# Mutating a nanobody against an RCK C-terminal domain protein

The target is an RCK C-terminal domain-containing protein from Sirenicapillariaceae, and the sequence used may represent just one domain. Its site consists mostly of β-strands, where hydrophobic side chains lie among polar and charged ones, with adjoining loop and helix residues.

Target sequence: MMHREKPTAVSIRVCFKSCYCGIRLRDIVLPEECQMLGLVRGNNVIFVSENPEVKCDDVLLAVAINPMYSPELQLCLKKLKPLSVSQISK

The binder is a 125-residue nanobody (VHH) that meets the site mainly through its CDR2 and CDR3 loops.

Starting binder sequence: QVQLVETGGGLVQAGGSLRLSCAASGRTSSTNSVAWFRQAPGTEREFVALILWFGATSYADSVKGRFVISRDNDKNMAYLQMNSLKSEDTAIYYCGADTKLYRGRIRIEEMLDYWGQGTQVTVSS

The predicted pose of the binder on its target:
Amino acid sequence: MMHREKPTAVSIRVCFKSCYCGIRLRDIVLPEECQMLGLVRGNNVIFVSENPEVKCDDVLLAVAINPMYSPELQLCLKKLKPLSVSQISK
Amino acid sequence: QVQLVETGGGLVQAGGSLRLSCAASGRTSSTNSVAWFRQAPGTEREFVALILWFGATSYADSVKGRFVISRDNDKNMAYLQMNSLKSEDTAIYYCGADTKLYRGRIRIEEMLDYWGQGTQVTVSS
Repeated sequence: MMHREKPTAVSIRVCFKSCYCGIRLRDIVLPEECQMLGLVRGNNVIFVSENPEVKCDDVLLAVAINPMYSPELQLCLKKLKPLSVSQISK
Repeated sequence: QVQLVETGGGLVQAGGSLRLSCAASGRTSSTNSVAWFRQAPGTEREFVALILWFGATSYADSVKGRFVISRDNDKNMAYLQMNSLKSEDTAIYYCGADTKLYRGRIRIEEMLDYWGQGTQVTVSS
């Protein structure tokens, strides 16, 4: 049988106090076997290929390829914080 | 080509529930994203809910916590469970879907290649 358990999607709204976070989608470190897909901002979907900077009220869209990591992925995304000025890189 | 048909609309009292269905059919019935939009008389069509291929979801703030979008890919169905309905939810509800893999940045409404004819939801006070 080639089929495995299906990936589990996670959708988390970003709740920063500041709209300036300095984190881009590809900079977010995810648990093993998880992938960032993109984000929804207002009426737009912005996929990870654009590597947008995360802003307040964005809905991050990610997937746990192995669904066992879905709780860890969810927690990881809920705990995102803006980078400090000394941590921001370009 | 894909055809989308919405069902499940009707008249309901405030506080009630309805479940809308969106059935996809046609030459290819696979969809990547499905979304619900609604339009009340005299207003612009507004986003309600989106579900992507892997099941990632996003909701308009006005419905978050009350509406749940889901899908059954084996049946080529998507659903909108609407709970705790308010008079402000009165509108024609449209499902939209795409069959392409989009990249970059796109408006949700423009990403959806196919649309149903709509189903009326009326919430009485």

Numbering is sequential along each chain and follows no antibody scheme. All structures and mutation effects here are computed, not measured. Each trial modifies the baseline, the best design so far, and is compared with it.

## Trial 1: Phe54Met, Arg105Phe and Ile108Gln

In this binder, methionine in place of Phe54, phenylalanine in place of Arg105 and glutamine in place of Ile108 are predicted to reduce binding sharply. In the baseline, Phe54 of CDR2 rests on the target's Pro7 and Val63. In CDR3, Arg105 lies against target Ile46 and Glu50, and Ile108 against Asn43, Asn44 and Val45. The variant cannot be placed reliably on the target, and no single mutation can be blamed. None is kept.

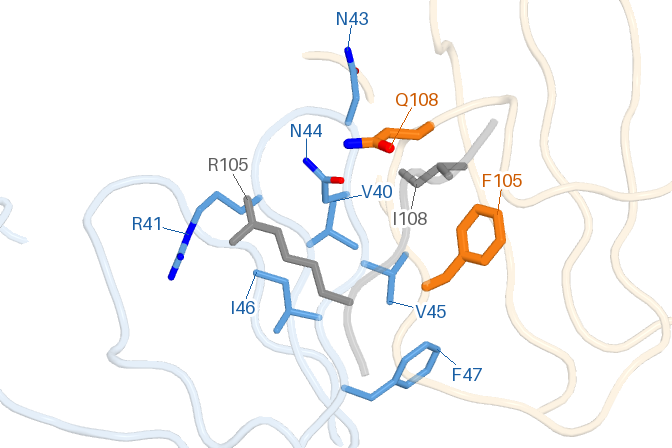
Arg105Phe and Ile108Gln overlaid on the baseline pose, with old side chains in gray, new ones in orange and target residues, including Asn43, Val45 and Ile46, in blue. Only one of the repeated predictions is pictured each time, with dashes for its possible hydrogen bonds; the discussion ignores those that don't recur across predictions.

## Trial 2: Ala56Thr

Introduced into CDR2, threonine in place of Ala56 compromises predicted affinity. The alanine's methyl group sits against target Leu61. A branched, partly polar side chain may fit poorly there, though the variant's pose is too uncertain to confirm this. Alanine stays.

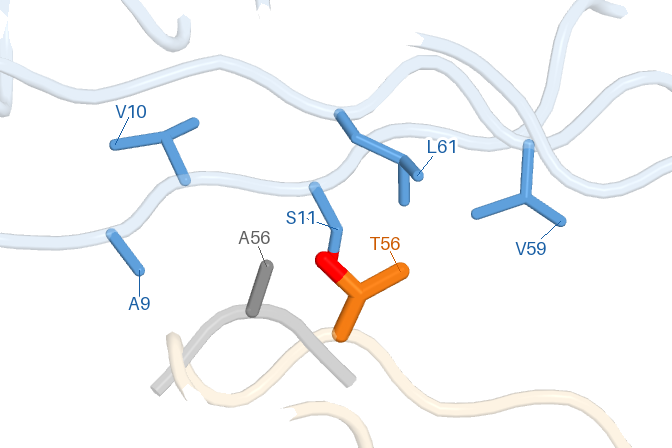
Ala56Thr with target Ser11, Val59 and Leu61.

## Trial 3: Thr57His, Ser58Asp and Gly104Thr

Carrying histidine in place of Thr57, aspartate in place of Ser58 and threonine in place of Gly104, the modelled complex appears far less stable than the baseline. In CDR2, Thr57 makes a backbone hydrogen bond to target Ser11, and Ser58 touches target Val40. Gly104 of CDR3 bonds through its backbone to target Phe47 and Ser49. Charge beside the valine or bulk at the glycine could be costly, but no dependable pose separates these possibilities. The baseline stands.

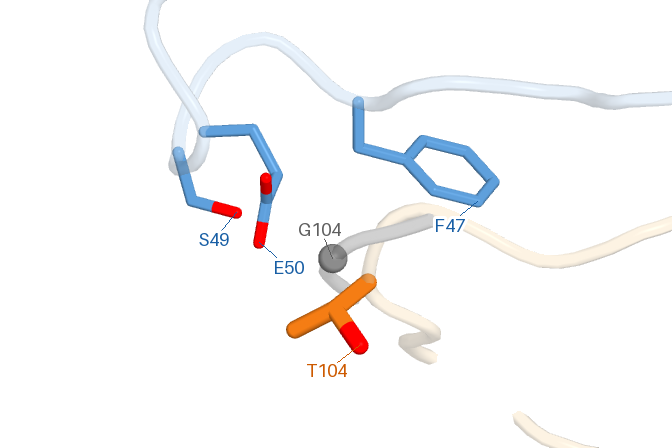
Gly104Thr overlaid on the baseline pose, with target Phe47, Ser49 and Glu50.

## Trial 4: Thr57Asn, Gly104Gln and Ile108Tyr

Relative to the baseline, asparagine in place of Thr57, glutamine in place of Gly104 and tyrosine in place of Ile108 are predicted to strongly disfavor complex formation. The original residues make backbone hydrogen bonds to the target, including to Ser11, Phe47 and Asn43 respectively. Larger side chains could hinder that close approach, but the new contacts and each mutation's share are unknown. The set is dropped.

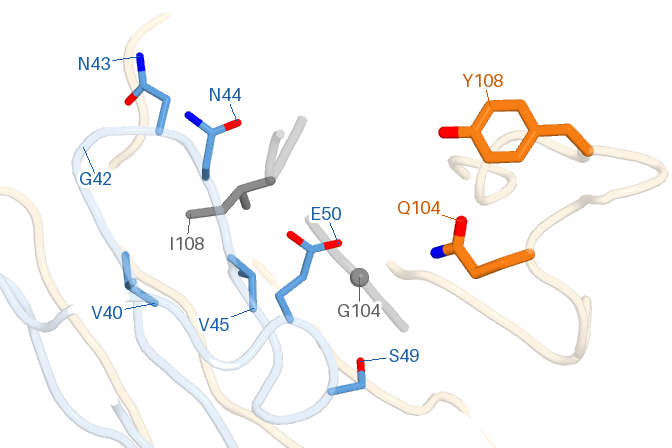
Gly104Gln and Ile108Tyr overlaid on the baseline pose, with target Asn43, Val45, Ser49 and Glu50.

## Trial 5: Gly104Asn

In the variant with asparagine in place of Gly104, the binder's predicted hold on the target is much weaker. Gly104 pairs backbone to backbone with target Phe47, beside the helix bearing Ser49. Glycine fits tight spaces and adopts backbone angles that most residues resist, and either property may matter here. No trustworthy pose emerges, and glycine remains.

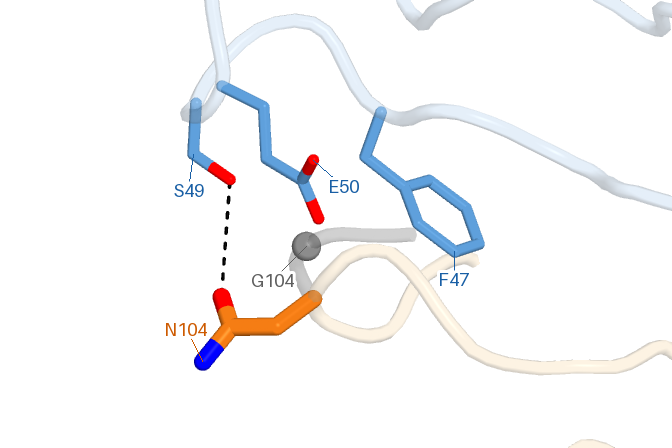
Gly104Asn with target Phe47, Ser49 and Glu50.

## Trial 6: Leu50Trp

In this binder, tryptophan in place of Leu50 reduces predicted binding. This CDR2 leucine only grazes target Val40 and Val45, but light contact need not mean room for a large, rigid ring. Crowding is plausible, although the variant's placement is unresolved. Leucine is retained.

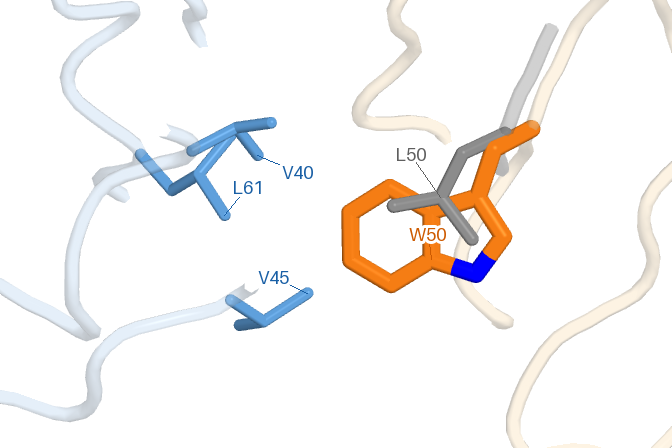
Leu50Trp with target Val40, Val45 and Leu61.

## Trial 7: Leu50Phe, Arg105Met and Ile108Thr

Introduced together, phenylalanine in place of Leu50, methionine in place of Arg105 and threonine in place of Ile108 severely compromise computed affinity. Arg105 lies near the target's like-charged Arg41, so a neutral residue might ease repulsion. However, the set also adds bulk near target Val40 and shortens the side chain covering target Asn43 to Val45. With no reliable pose, the cause remains open, and none of the mutations goes forward.

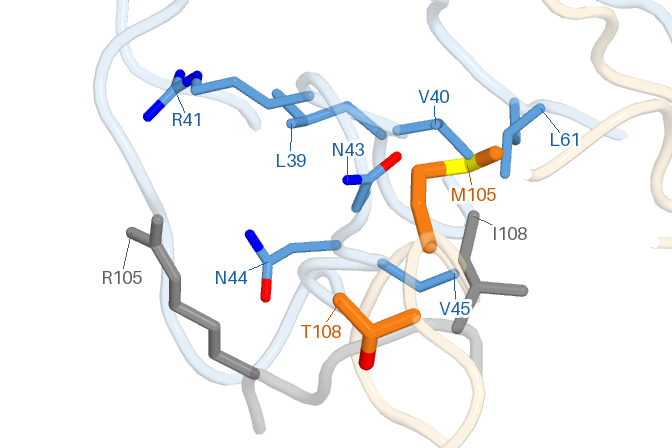
Arg105Met and Ile108Thr overlaid on the baseline pose, with target Arg41, Asn43, Asn44 and Val45.

## Trial 8: Ile106Gly

Carrying glycine in place of Ile106, the modelled complex appears much less stable than the baseline. This CDR3 residue shares a backbone hydrogen bond with target Val45, as neighboring strands do. Glycine could make the same bond, but isoleucine favors an extended backbone, so added flexibility may explain the loss. The new arrangement is uncertain, and the mutation is discarded.

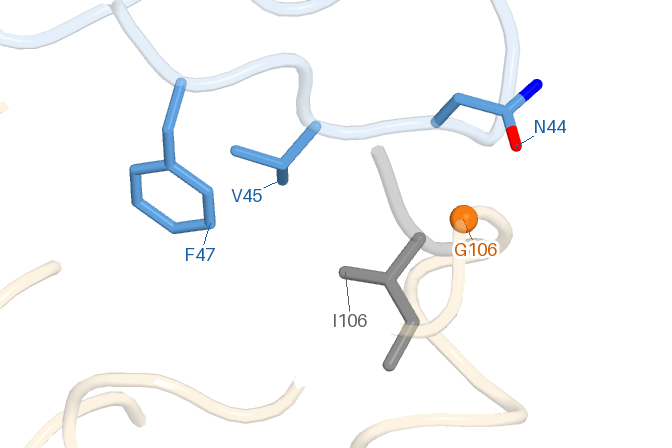
Ile106Gly overlaid on the baseline pose, with target Asn44, Val45 and Phe47.

## Trial 9: Phe54Thr, Thr57Asn and Ser58Ala

Relative to the baseline, threonine in place of Phe54, asparagine in place of Thr57 and alanine in place of Ser58 are predicted to favor complex formation. Thr54 still meets target Val63 and trades Pro7 for Leu37. Asn57 preserves the backbone bond to target Ser11, while Ala58 touches target Val59 as well as Val40.

Losing a hydroxyl beside these valines may suit their hydrophobic surface, and a smaller residue at 54 may let CDR2 settle better. The gain can be credited only to the set, which enters the baseline.

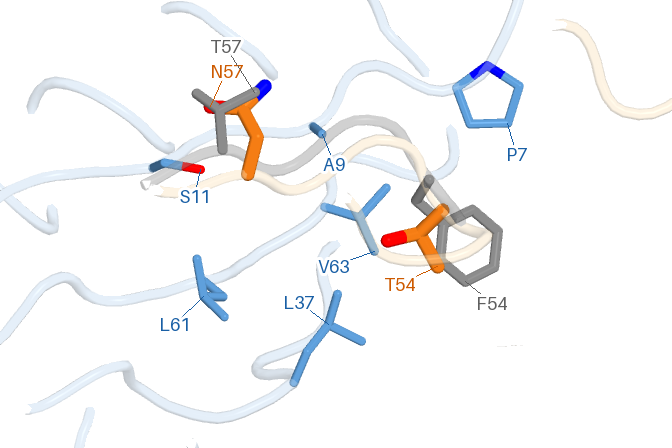
Phe54Thr and Thr57Asn with target Pro7, Ser11, Leu37 and Val63.

## Trial 10: Arg103Asn

In the variant with asparagine in place of Arg103, the binder's predicted hold is essentially unchanged. Both residues at this CDR3 position merely brush target Phe47 and Ser49, which suggests that arginine's length and charge add little. The baseline keeps arginine.

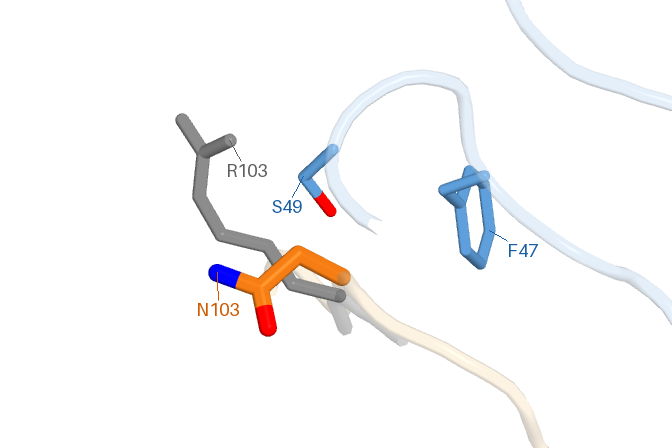
Arg103Asn with target Phe47 and Ser49.

## Trial 11: Ile106Trp

In this binder, tryptophan in place of Ile106 greatly boosts predicted binding. The backbone bond with target Val45 persists, and the new side chain rests against target Phe47. Elsewhere, binder Leu52 gains contact with target Leu37. The broad indole ring probably helps by burying aromatic surface without disturbing the backbone pairing. Trp106 joins the baseline.

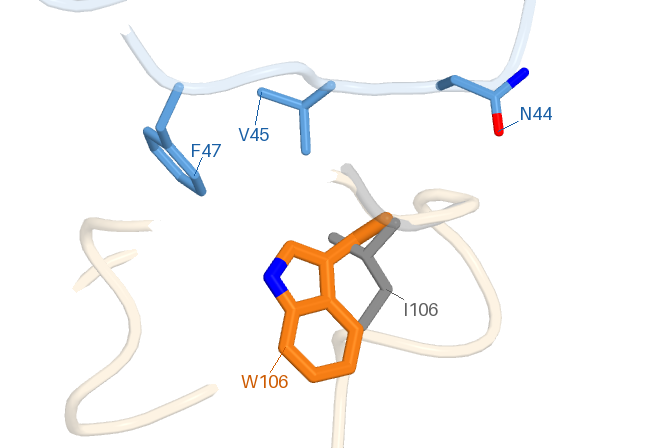
Ile106Trp with target Asn44, Val45 and Phe47.

## Trial 12: Arg105Ala

Introduced into the binder, alanine in place of Arg105 gives a far lower predicted affinity. In the current baseline, the arginine lies along target Ile46 and near Arg41. Its long side chain may provide packing that outweighs any charge repulsion, although the variant has no clear pose to test this against. Arginine stays.

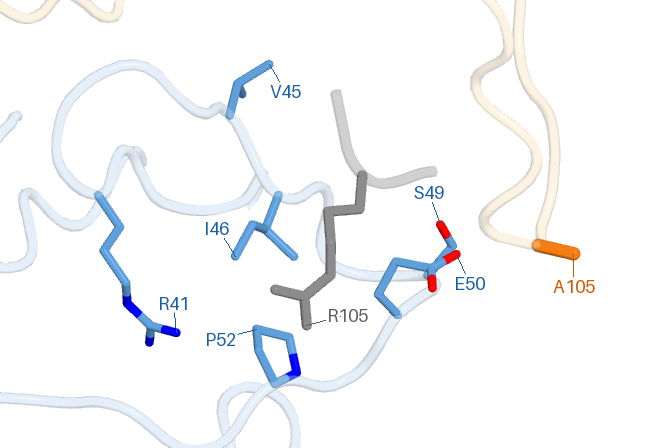
Arg105Ala overlaid on the baseline pose, with target Arg41, Ile46 and Glu50.

## Trial 13: Gly104Leu

Carrying leucine in place of Gly104, the computed complex appears far less stable than the baseline. Its geometry is uncertain, but a hydrophobic residue fares poorly just as polar asparagine does. This points to space or backbone shape near target Phe47 and Ser49, more than to polarity. Glycine is kept.

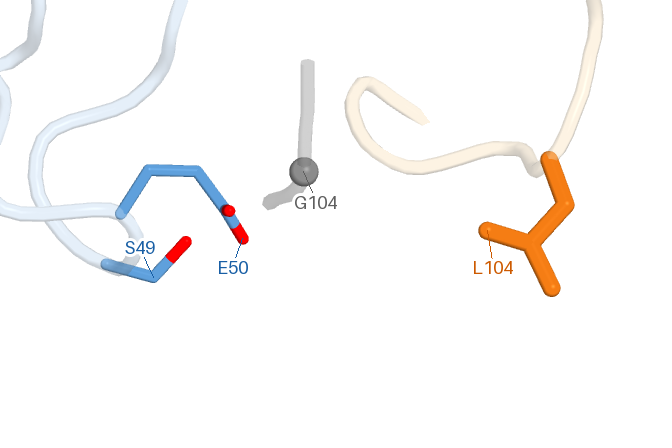
Gly104Leu overlaid on the baseline pose, with target Ser49 and Glu50.

## Trial 14: Gly104Gln

Relative to the baseline, glutamine in place of Gly104 is expected to heavily disfavor complex formation. Tested alone this time, it again yields no credible pose. Even a flexible side chain seems incompatible with the backbone's approach to target Phe47 and Ser49. The baseline is unchanged.

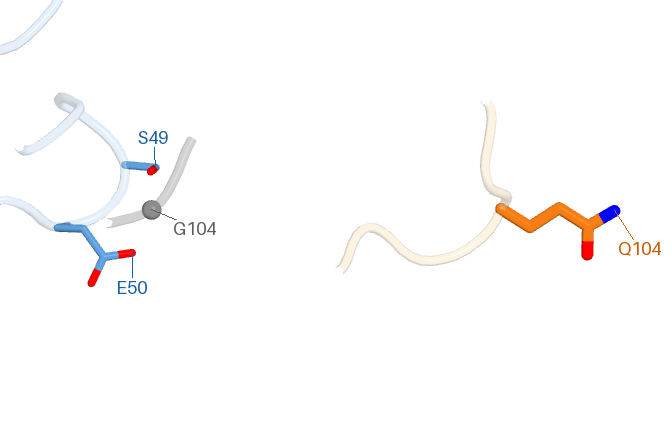
Gly104Gln overlaid on the baseline pose, with target Ser49 and Glu50.

## Trial 15: Ala56Tyr, Trp106Asn and Ile108Leu

With tyrosine in place of Ala56, asparagine in place of Trp106 and leucine in place of Ile108, the binder's predicted hold is much weaker. The set puts a large ring by target Leu61, removes the indole from target Phe47 and reshapes the side chain beside target Asn43 to Val45. Earlier trials make the first two changes suspect, but the new contacts cannot be assigned. All are dropped.

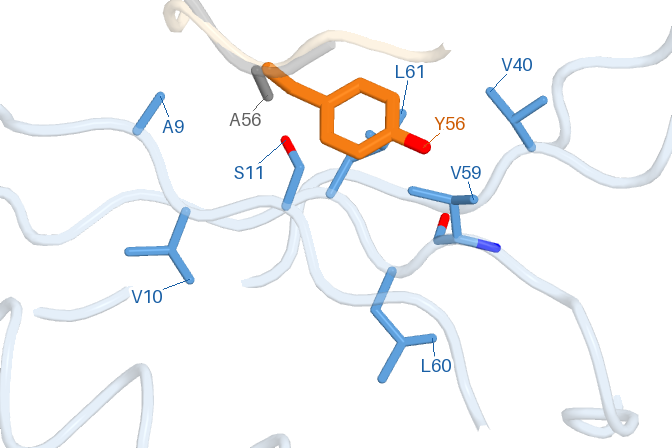
Ala56Tyr overlaid on the baseline pose, with target Ser11, Val59 and Leu61.

## Trial 16: Thr54Met, Asn57Tyr and Gly104Trp

In this binder, methionine in place of Thr54, tyrosine in place of Asn57 and tryptophan in place of Gly104 sharply reduce predicted binding. In the baseline, Thr54 meets target Leu37 and Val63, and Asn57 bonds to target Ser11. The variant finds no convincing position. Losing Gly104 could alone account for this, so little can be learned about the CDR2 mutations. The baseline stands.

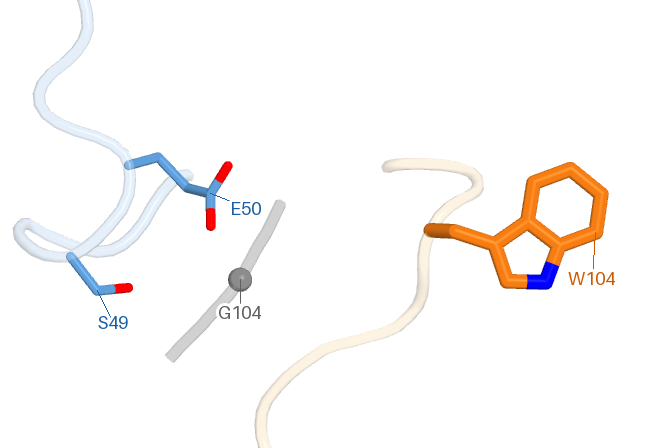
Gly104Trp overlaid on the baseline pose, with target Ser49 and Glu50.

## Trial 17: Arg103His

Introduced into the binder, histidine in place of Arg103 compromises predicted affinity. Like arginine, it makes only glancing contact with target Phe47 and Ser49, so the contacts do not explain the decline. Arginine remains.

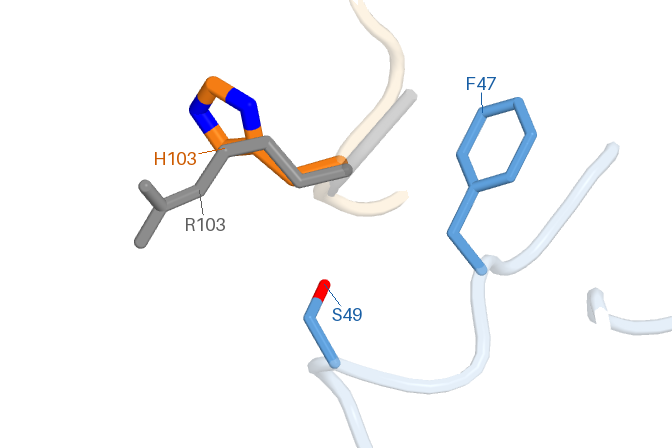
Arg103His with target Phe47 and Ser49.

## The final design

The best design carries Phe54Thr, Thr57Asn and Ser58Ala from trial 9 and Ile106Trp from trial 11. It is predicted to bind far better than the starting nanobody, and its interface is modelled with confidence.

Final binder sequence: QVQLVETGGGLVQAGGSLRLSCAASGRTSSTNSVAWFRQAPGTEREFVALILWTGANAYADSVKGRFVISRDNDKNMAYLQMNSLKSEDTAIYYCGADTKLYRGRWRIEEMLDYWGQGTQVTVSS

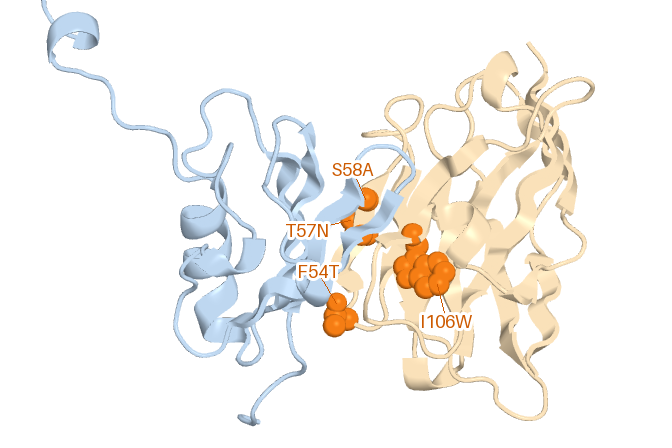
The whole final complex, with the target in pale blue, the binder in pale orange and side chains that differ from the start as orange spheres.

## What this target wants from a binder

The predictions favor a CDR3 whose backbone at positions 104, 106 and 108 pairs with target Phe47, Val45 and Asn43. They call for glycine at 104, and prefer long arginine to alanine at 105, against target Ile46, despite the nearby positive charge. At 106 they favor tryptophan, whose large aromatic ring reaches target Phe47. Isoleucine is the cautious choice at 108, where no replacement is tested alone.

In CDR2, the predictions favor compact side chains over the target's hydrophobic Leu37, Val40, Val59, Leu61 and Val63: alanine at 56 and the combination of Thr54, Asn57 and Ala58, alongside Leu50 and Leu52. The final model also has binder Met111 against target Val45 and Phe47, and salt bridges from binder Asp61 and Asp74 to target Arg13 and Lys6 respectively, though their contributions are untested.

The predictions argue against adding a side chain at binder position 104, cutting 105 to alanine or 106 to glycine, and enlarging 50 to tryptophan or 56 to threonine. Light contact does not make a position free to vary: 103 tolerates asparagine but fares worse with histidine.